A surface that mixes hydrophobic side chains with amides, charges and exposed backbone poses a chemical problem: a binder must cover the greasy parts without stranding polar groups that give up water. Here that surface belongs to the bacterial S4 domain protein YaaA, and the binder is an antibody Fv. All structures and shifts in binding are computed, and none has been confirmed by measurement.

Target: MSRVLCKWGGFIKDFVINGEFITLAQFLKEESIISSGGQAKWYLNENPVMLNGVLENRRGKKIHPGDQIVINKNLYNFIMG

Starting design: VH: EVQLQQSGPELVKPGASVKMSCKASGYTNLEIKMHWVKQKPGQGLEWIGYIVIEFDFTKYNEKFKGKATLTSDKSSSTAYMELSSLTSEDSAVYYCARLNPMDYWGQGTLVTVSA VL: DIVMTQSPATLSVTPGDRVSLSCRASQSIYDRLHWYRQKSHESPRLLIKYATTLESGIPSRFSGSGSGSDFTLSINSVEPEDVGVYYCQNTYGSSYTFGSGTKLEIK

This is the structural model for those sequences.
């Protein structure tokens, strides 16, 4: 996964999805934003996550290739494996 | 209310370049995709690419790499598209549209390439 | 690239008819399929998102069905204002491909 640092101190990163989708909780864990899936509900309750420009707080939300997530000025682009 | 206002029509000669704009107004999230779409007269819709204004991040349809260049100005909430080396095949209406799926569309910019 | 095939190319109907417009993807795109209508001299307008979800402000006579690679837009009683070209769009993966459109006409 490549990561591009932006002038405002955040980053832009491509995330490869192998298969149909990844859930929001699985993504947060895979990126080490949370340590376990159990933390997803608490994390999302306190930290805004924008999925394709819309606030998303459901840990089971399916994310597909072509989607984008923004967390704390970091942009993730989801792409096919 | 979100509105996308596009620049006026352009009449240009073959070989020239044209730069058009799409200004977002109302409460808008600059962290989302602003798409550009081509429609030749009497024909269908063709996706060109998008820019995420807040991140100055672009993605292009491979067909339009080298033809289209997407830029933005965060302070004015404006996206730009420049088309280079114009030919008659570039004569079309060009739309900007936000999000995925595209819930708001600009009114379109007519580009006419005339010898 | 994912190719979106729409049929028929043109559909001529009488007000009140029930109609169905077909859109097929060259591979599975799951539910990442959206429908737009473009009236003459206007910008496209989103009708249905994620194959089946009616966009706010769109009349309930419109509905969408399908998943995977085979999708249908239905209008259960066509009205004169429904004239226009209907496009399906894939948003799965790295390209945002539109179908060629179905032109709906009233006799």

Binder residues are marked VH or VL, and unmarked residues are the target's. Numbering is sequential along each chain, not a standard antibody scheme. The starting design is the first running best.

## Variant 1: VL Tyr30Arg

VL Tyr30, in CDR-L1, packs against Glu20. What happens to binding with arginine here?

Result: It is predicted to weaken greatly, and no reliable pose emerges. Arginine could in principle pair with Glu20, but the ring's flat surface seems to matter more.

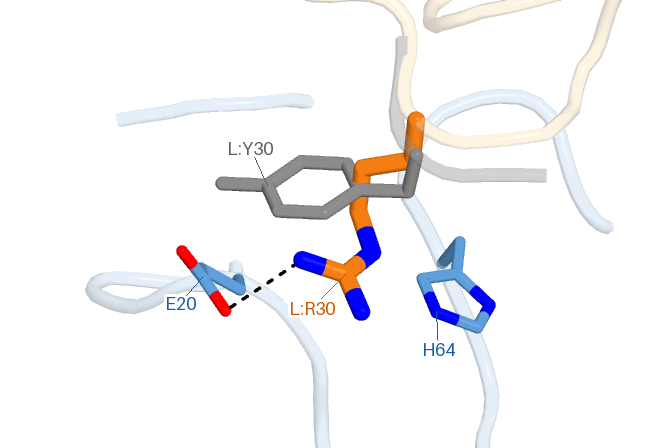
VL Tyr30Arg beside Glu20 and His64, with the old side chain gray, the new one orange and target residues blue. Here and below, any dashes link polar atoms that lie close in one sampled model; only those that persist from model to model count as bonds in the text.

## Variant 2: VH Tyr50Ser

VH Tyr50, in CDR-H2, hydrogen-bonds to Gln68. Does the serine variant bind more or less avidly?

Result: About equally, by prediction, so the running best stays. Serine makes no steady contact, but VH Lys33 trades its Gly66 hydrogen bond for one to Gln68. VH Val52 gains Leu75 and VH Asn100 gains Asn52, while VH Ile32 leaves Gly53. This rearrangement may compensate.

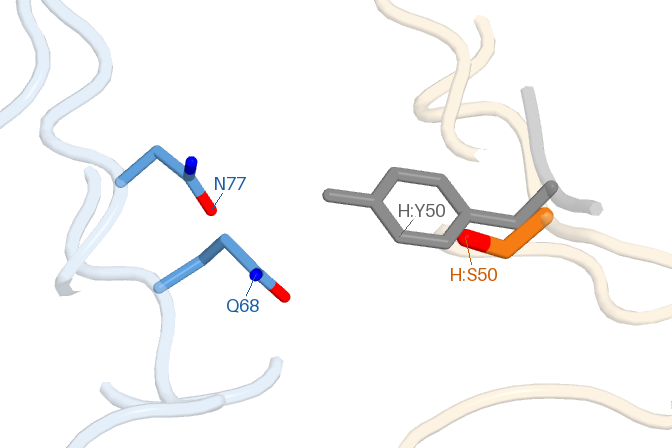
VH Tyr50Ser with Gln68 and Asn77.

## Variant 3: VL Tyr30Trp and Gly93Leu

VL Tyr30 rests on Glu20, and VL Gly93, in CDR-L3, makes a backbone-to-backbone hydrogen bond with Pro65. Would larger residues hold the target more firmly?

Result: No, far less firmly in the model, with no trustworthy pose. A side chain may crowd glycine's close approach, though the tryptophan could also be responsible.

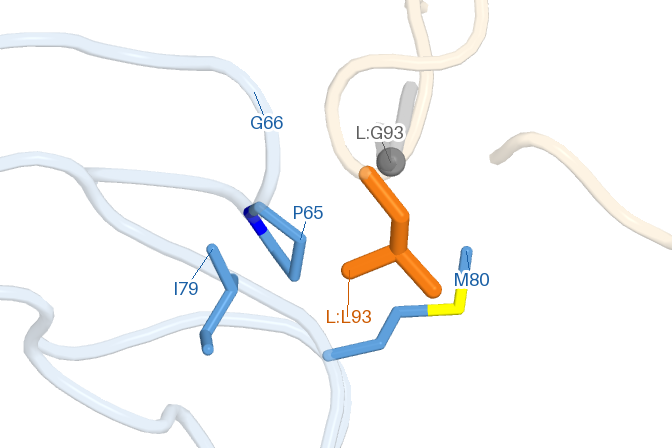
VL Gly93Leu, laid onto the earlier design's pose, with Pro65, Gly66, Ile79 and Met80.

## Variant 4: VH Lys33Thr and Phe57Leu

VH Lys33, in CDR-H1, hydrogen-bonds to the Gly66 backbone and packs against Gln68. VH Phe57, in CDR-H2, covers Ile12, Leu75 and Asn77. Would this pair mature affinity?

Result: No, predicted affinity erodes, and the pose is uncertain. Both replacements are smaller and may fall short of their partners, but their effects cannot be separated.

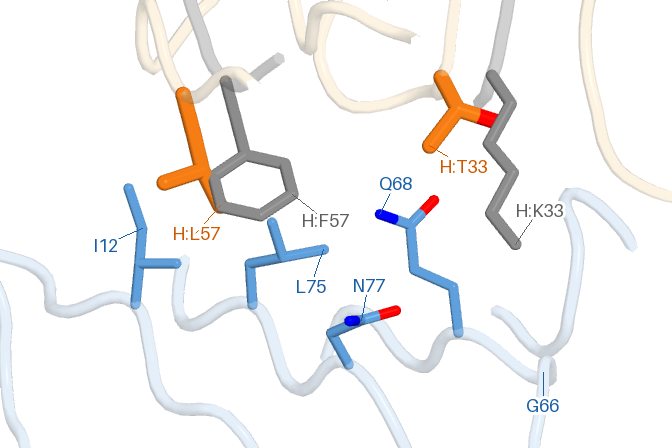
VH Lys33Thr and Phe57Leu with Ile12, Gly66, Gln68, Leu75 and Asn77.

## Variant 5: VH Glu31Ser and Val52Pro

VH Glu31 packs against Val70, while VH Val52 only grazes Gln68. What do serine and proline do to binding?

Result: Modelled binding gets weaker. The proline reaches Leu75, but the serine scarcely meets Val70. VH Ile32 loses Gly53, VH Lys33 its Gly66 bond and VH Phe55 its contact with Asn74, suggesting that the loops shift.

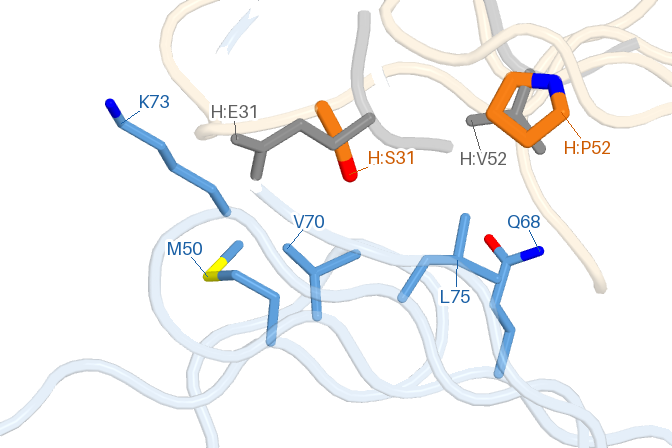
VH Glu31Ser and Val52Pro with Met50, Gln68, Val70, Lys73 and Leu75.

## Variant 6: VH Glu54Asp and VL Tyr50Phe

VH Glu54 brushes Trp8, and VL Tyr50, in CDR-L2, brushes Asn52. Is this variant more or less avid?

Result: Predicted binding is about equal, and neither change is kept. The aspartate still brushes Trp8, the phenylalanine has no steady partner, and VH Ile32 leaves Gly53. Such marginal contacts probably contribute little.

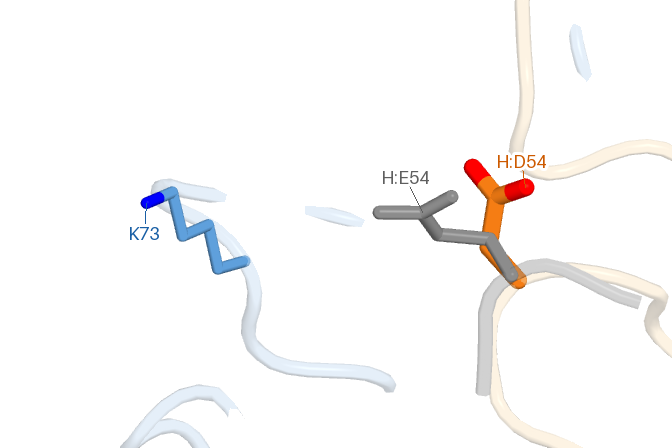
VH Glu54Asp near Lys73.

## Variant 7: VH Val52Pro

VH Val52 lies at the edge of Gln68. Would proline alone give a firmer hold?

Result: No, the computed hold is much weaker, with no dependable pose. Proline restricts the backbone and may distort CDR-H2. The contacts do not explain why it fares less badly alongside VH Glu31Ser.

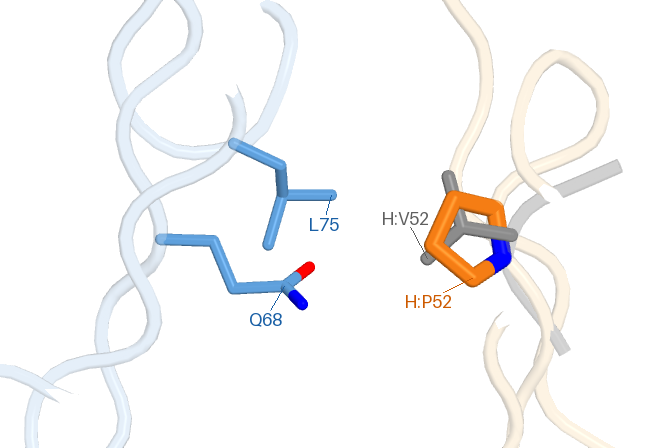
VH Val52Pro with Gln68 and Leu75.

## Variant 8: VH Ile32Phe and Phe57Gln

VH Ile32 packs against Gly53, and VH Phe57 against Ile12, Leu75 and Asn77. Are these affinity-maturing changes?

Result: Yes, predicted affinity rises, and this becomes the running best. VH Phe32 has no steady target contact. VH Gln57 retains the packing on Ile12 and Leu75 and hydrogen-bonds to Asn77, as neither phenylalanine nor leucine can. That plausibly explains the gain, though neither change is tested alone.

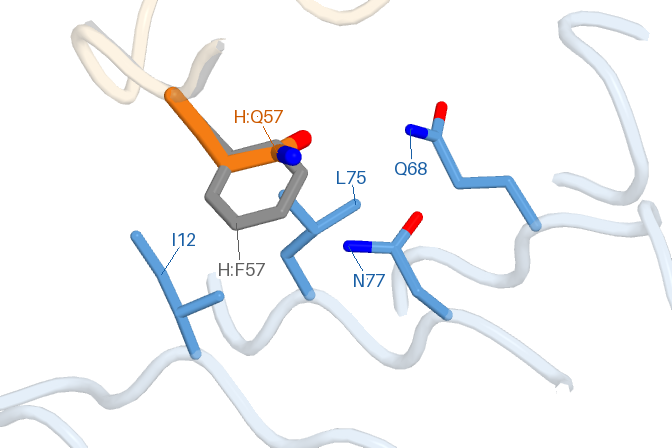
VH Phe57Gln with Ile12, Gln68, Leu75 and Asn77.

## Variant 9: VH Phe55Leu and VL Gly93Val

VH Phe55, in CDR-H2, nestles among Trp8, Ile12, Val70, Lys73 and Leu75, while VL Gly93 bonds to the Pro65 backbone. How does binding respond?

Result: It drops sharply in the prediction, leaving no reliable pose. Leucine may underfill the hydrophobic patch, valine may obstruct the backbone contact, or both.

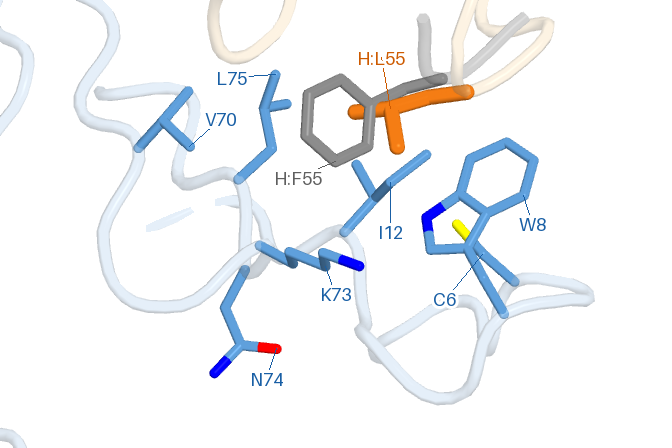
VH Phe55Leu with Cys6, Trp8, Ile12, Val70, Lys73, Asn74 and Leu75.

## Variant 10: VL Tyr96Lys

VL Tyr96, in CDR-L3, hydrogen-bonds to the Gly66 backbone. Does lysine bind more or less avidly?

Result: About equally in the model, so tyrosine stays. Lysine only skims Gly66, and VH Phe55 loses Ile12. The hydrogen bond appears dispensable.

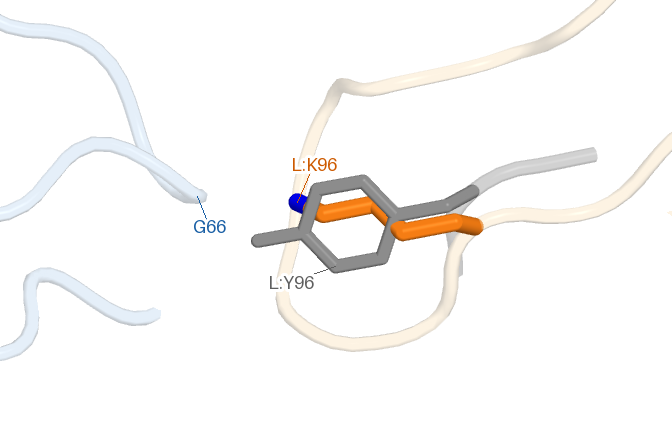
VL Tyr96Lys beside Gly66.

## Variant 11: VH Phe55Val and VL Arg32Pro

VH Phe55 fills the patch around Trp8 and Leu75. VL Arg32, in CDR-L1, packs against His64 and forms a salt bridge with Asp67. Would this variant grip more firmly?

Result: No, its predicted grip is far weaker, and its pose is unresolved. Valine offers much less surface and proline cannot form the salt bridge, so either could be the cause.

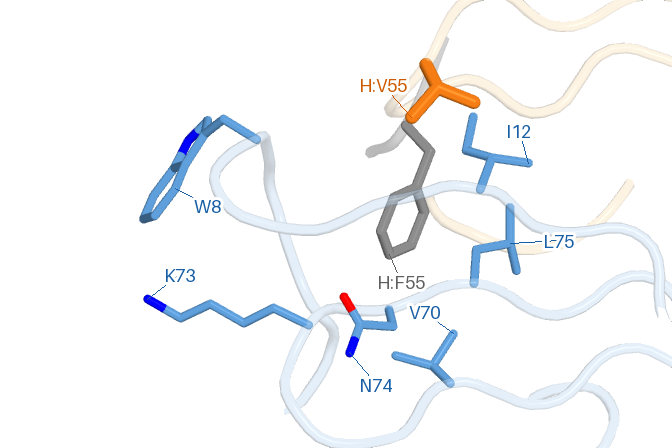
VH Phe55Val with Trp8, Ile12, Val70, Lys73, Asn74 and Leu75.

## Variant 12: VL Tyr96Trp

VL Tyr96 reaches the Gly66 backbone through its hydroxyl. Would tryptophan mature affinity?

Result: No, computed affinity stays roughly flat, and the change is not kept. Tryptophan packs against Gly66, apparently an even trade for the hydrogen bond.

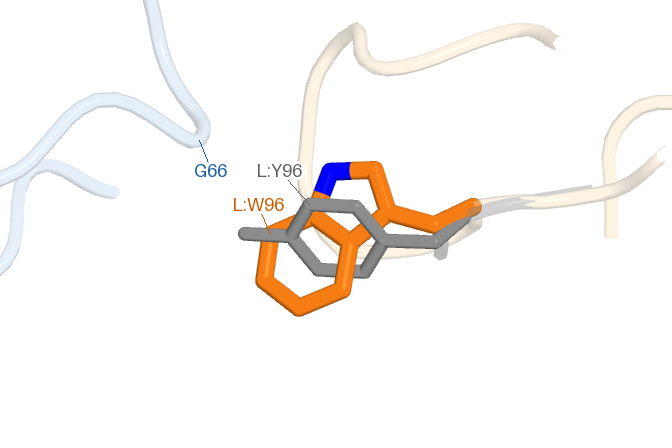
VL Tyr96Trp beside Gly66.

## Variant 13: VH Lys33Ile

VH Lys33 bonds to Gly66 and lies against Gln68. What happens with isoleucine?

Result: Binding is predicted to weaken. Isoleucine loses the bond and hardly reaches Gln68. Like threonine, it is short and branched near the backbone, perhaps the wrong shape for this gap.

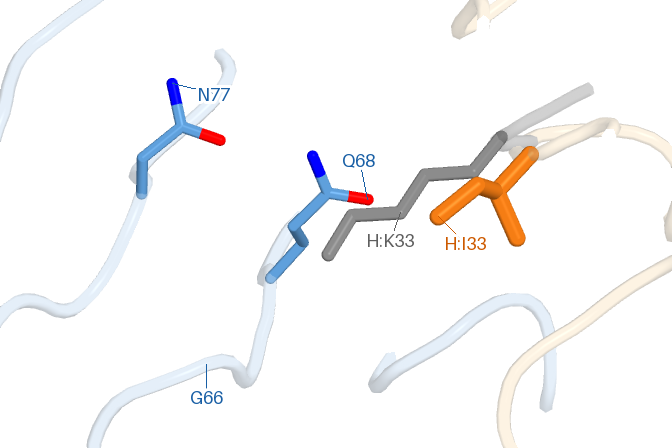
VH Lys33Ile with Gly66, Gln68 and Asn77.

## Variant 14: VH Tyr50Phe and VL Tyr50Ile

In the running best, VH Tyr50 hydrogen-bonds to Asn77, and VL Tyr50 grazes Asn52. Is binding more or less avid with these changes?

Result: Less avid, by prediction. Neither new residue makes steady contact. The lost hydroxyl bond may matter, but serine was tolerated at VH 50 in the starting design, so the VL change may share the cost.

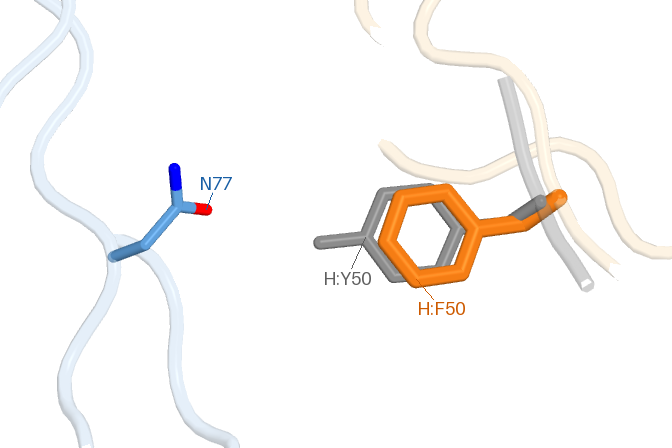
VH Tyr50Phe near Asn77.

## Variant 15: VH Lys33Gln

VH Lys33 contacts the Gly66 backbone and Gln68. Would glutamine hold the target more firmly?

Result: Yes, more firmly in the model, making this the running best. Glutamine gives up the Gly66 bond but still packs against Gln68, and VH Asn100 gains contact with Asn52. Since isoleucine also loses that bond, the difference probably lies in glutamine's reach and polar tip, which also avoids burying lysine's charge.

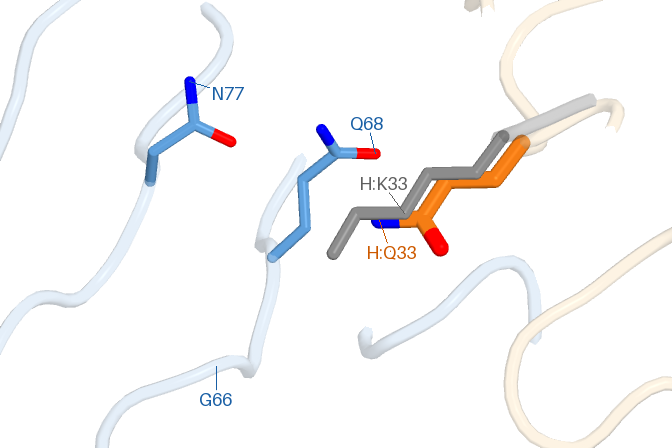
VH Lys33Gln with Gly66, Gln68 and Asn77.

## Variant 16: VL Tyr50Trp and Tyr96Phe

VL Tyr50 skims Asn52, and VL Tyr96 hydrogen-bonds to Gly66. Does this pair mature affinity?

Result: Yes, predicted affinity improves, and both changes are kept. VL Trp50 packs against Asn52, and VL Phe96 against Gly66. The larger ring at VL 50 may close a gap that phenylalanine and isoleucine leave open, though neither change is isolated.

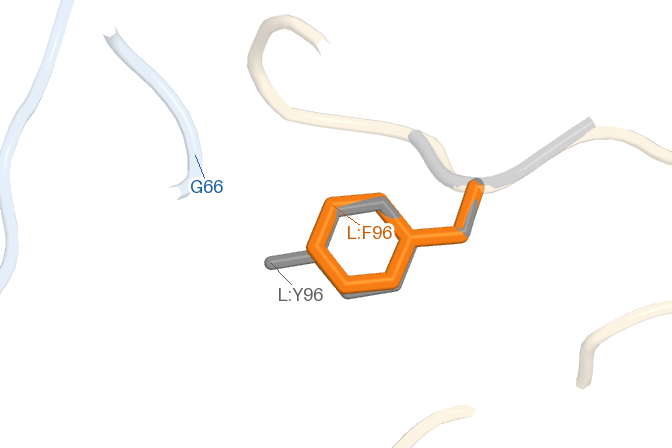
VL Tyr96Phe beside Gly66.

## What the target wants

Variant 16 is the best overall, carrying VH Ile32Phe, Lys33Gln and Phe57Gln with VL Tyr50Trp and Tyr96Phe. It is predicted to bind far better than the starting design, with a confidently modelled interface.

Final design: VH: EVQLQQSGPELVKPGASVKMSCKASGYTNLEFQMHWVKQKPGQGLEWIGYIVIEFDQTKYNEKFKGKATLTSDKSSSTAYMELSSLTSEDSAVYYCARLNPMDYWGQGTLVTVSA VL: DIVMTQSPATLSVTPGDRVSLSCRASQSIYDRLHWYRQKSHESPRLLIKWATTLESGIPSRFSGSGSGSDFTLSINSVEPEDVGVYYCQNTYGSSFTFGSGTKLEIK

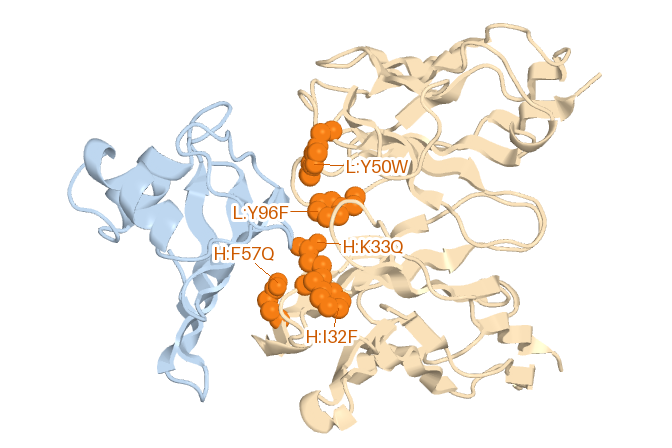
The final complex, with the target pale blue, the binder pale orange and side chains that differ from the start as orange spheres.

The predictions favor an aromatic ring at VH 55, set among Trp8, Ile12, Val70, Lys73 and Leu75, with VH Val52 also covering Leu75. Beside it they favor neutral polar side chains with reach. In the final model, VH Gln33, Tyr50 and Gln57 all hydrogen-bond to Gln68, and VH Tyr50 also bonds to Asn77.

On the VL side, they favor Tyr30 against Glu20 and His64, Arg32 paired with Asp67, and Gly93 close to the Pro65 backbone. VL Tyr92, never varied, covers His64, Pro65 and Met80. A large ring at VL 50 appears to suit Asn52, while VL 96 tolerates several side chains.

The clearest things to avoid are arginine at VL 30, proline at VH 52 and isoleucine at VH 33. Shrinking VH Phe55, adding a side chain at VL 93 and putting proline at VL 32 also accompany large predicted losses, though only in paired changes.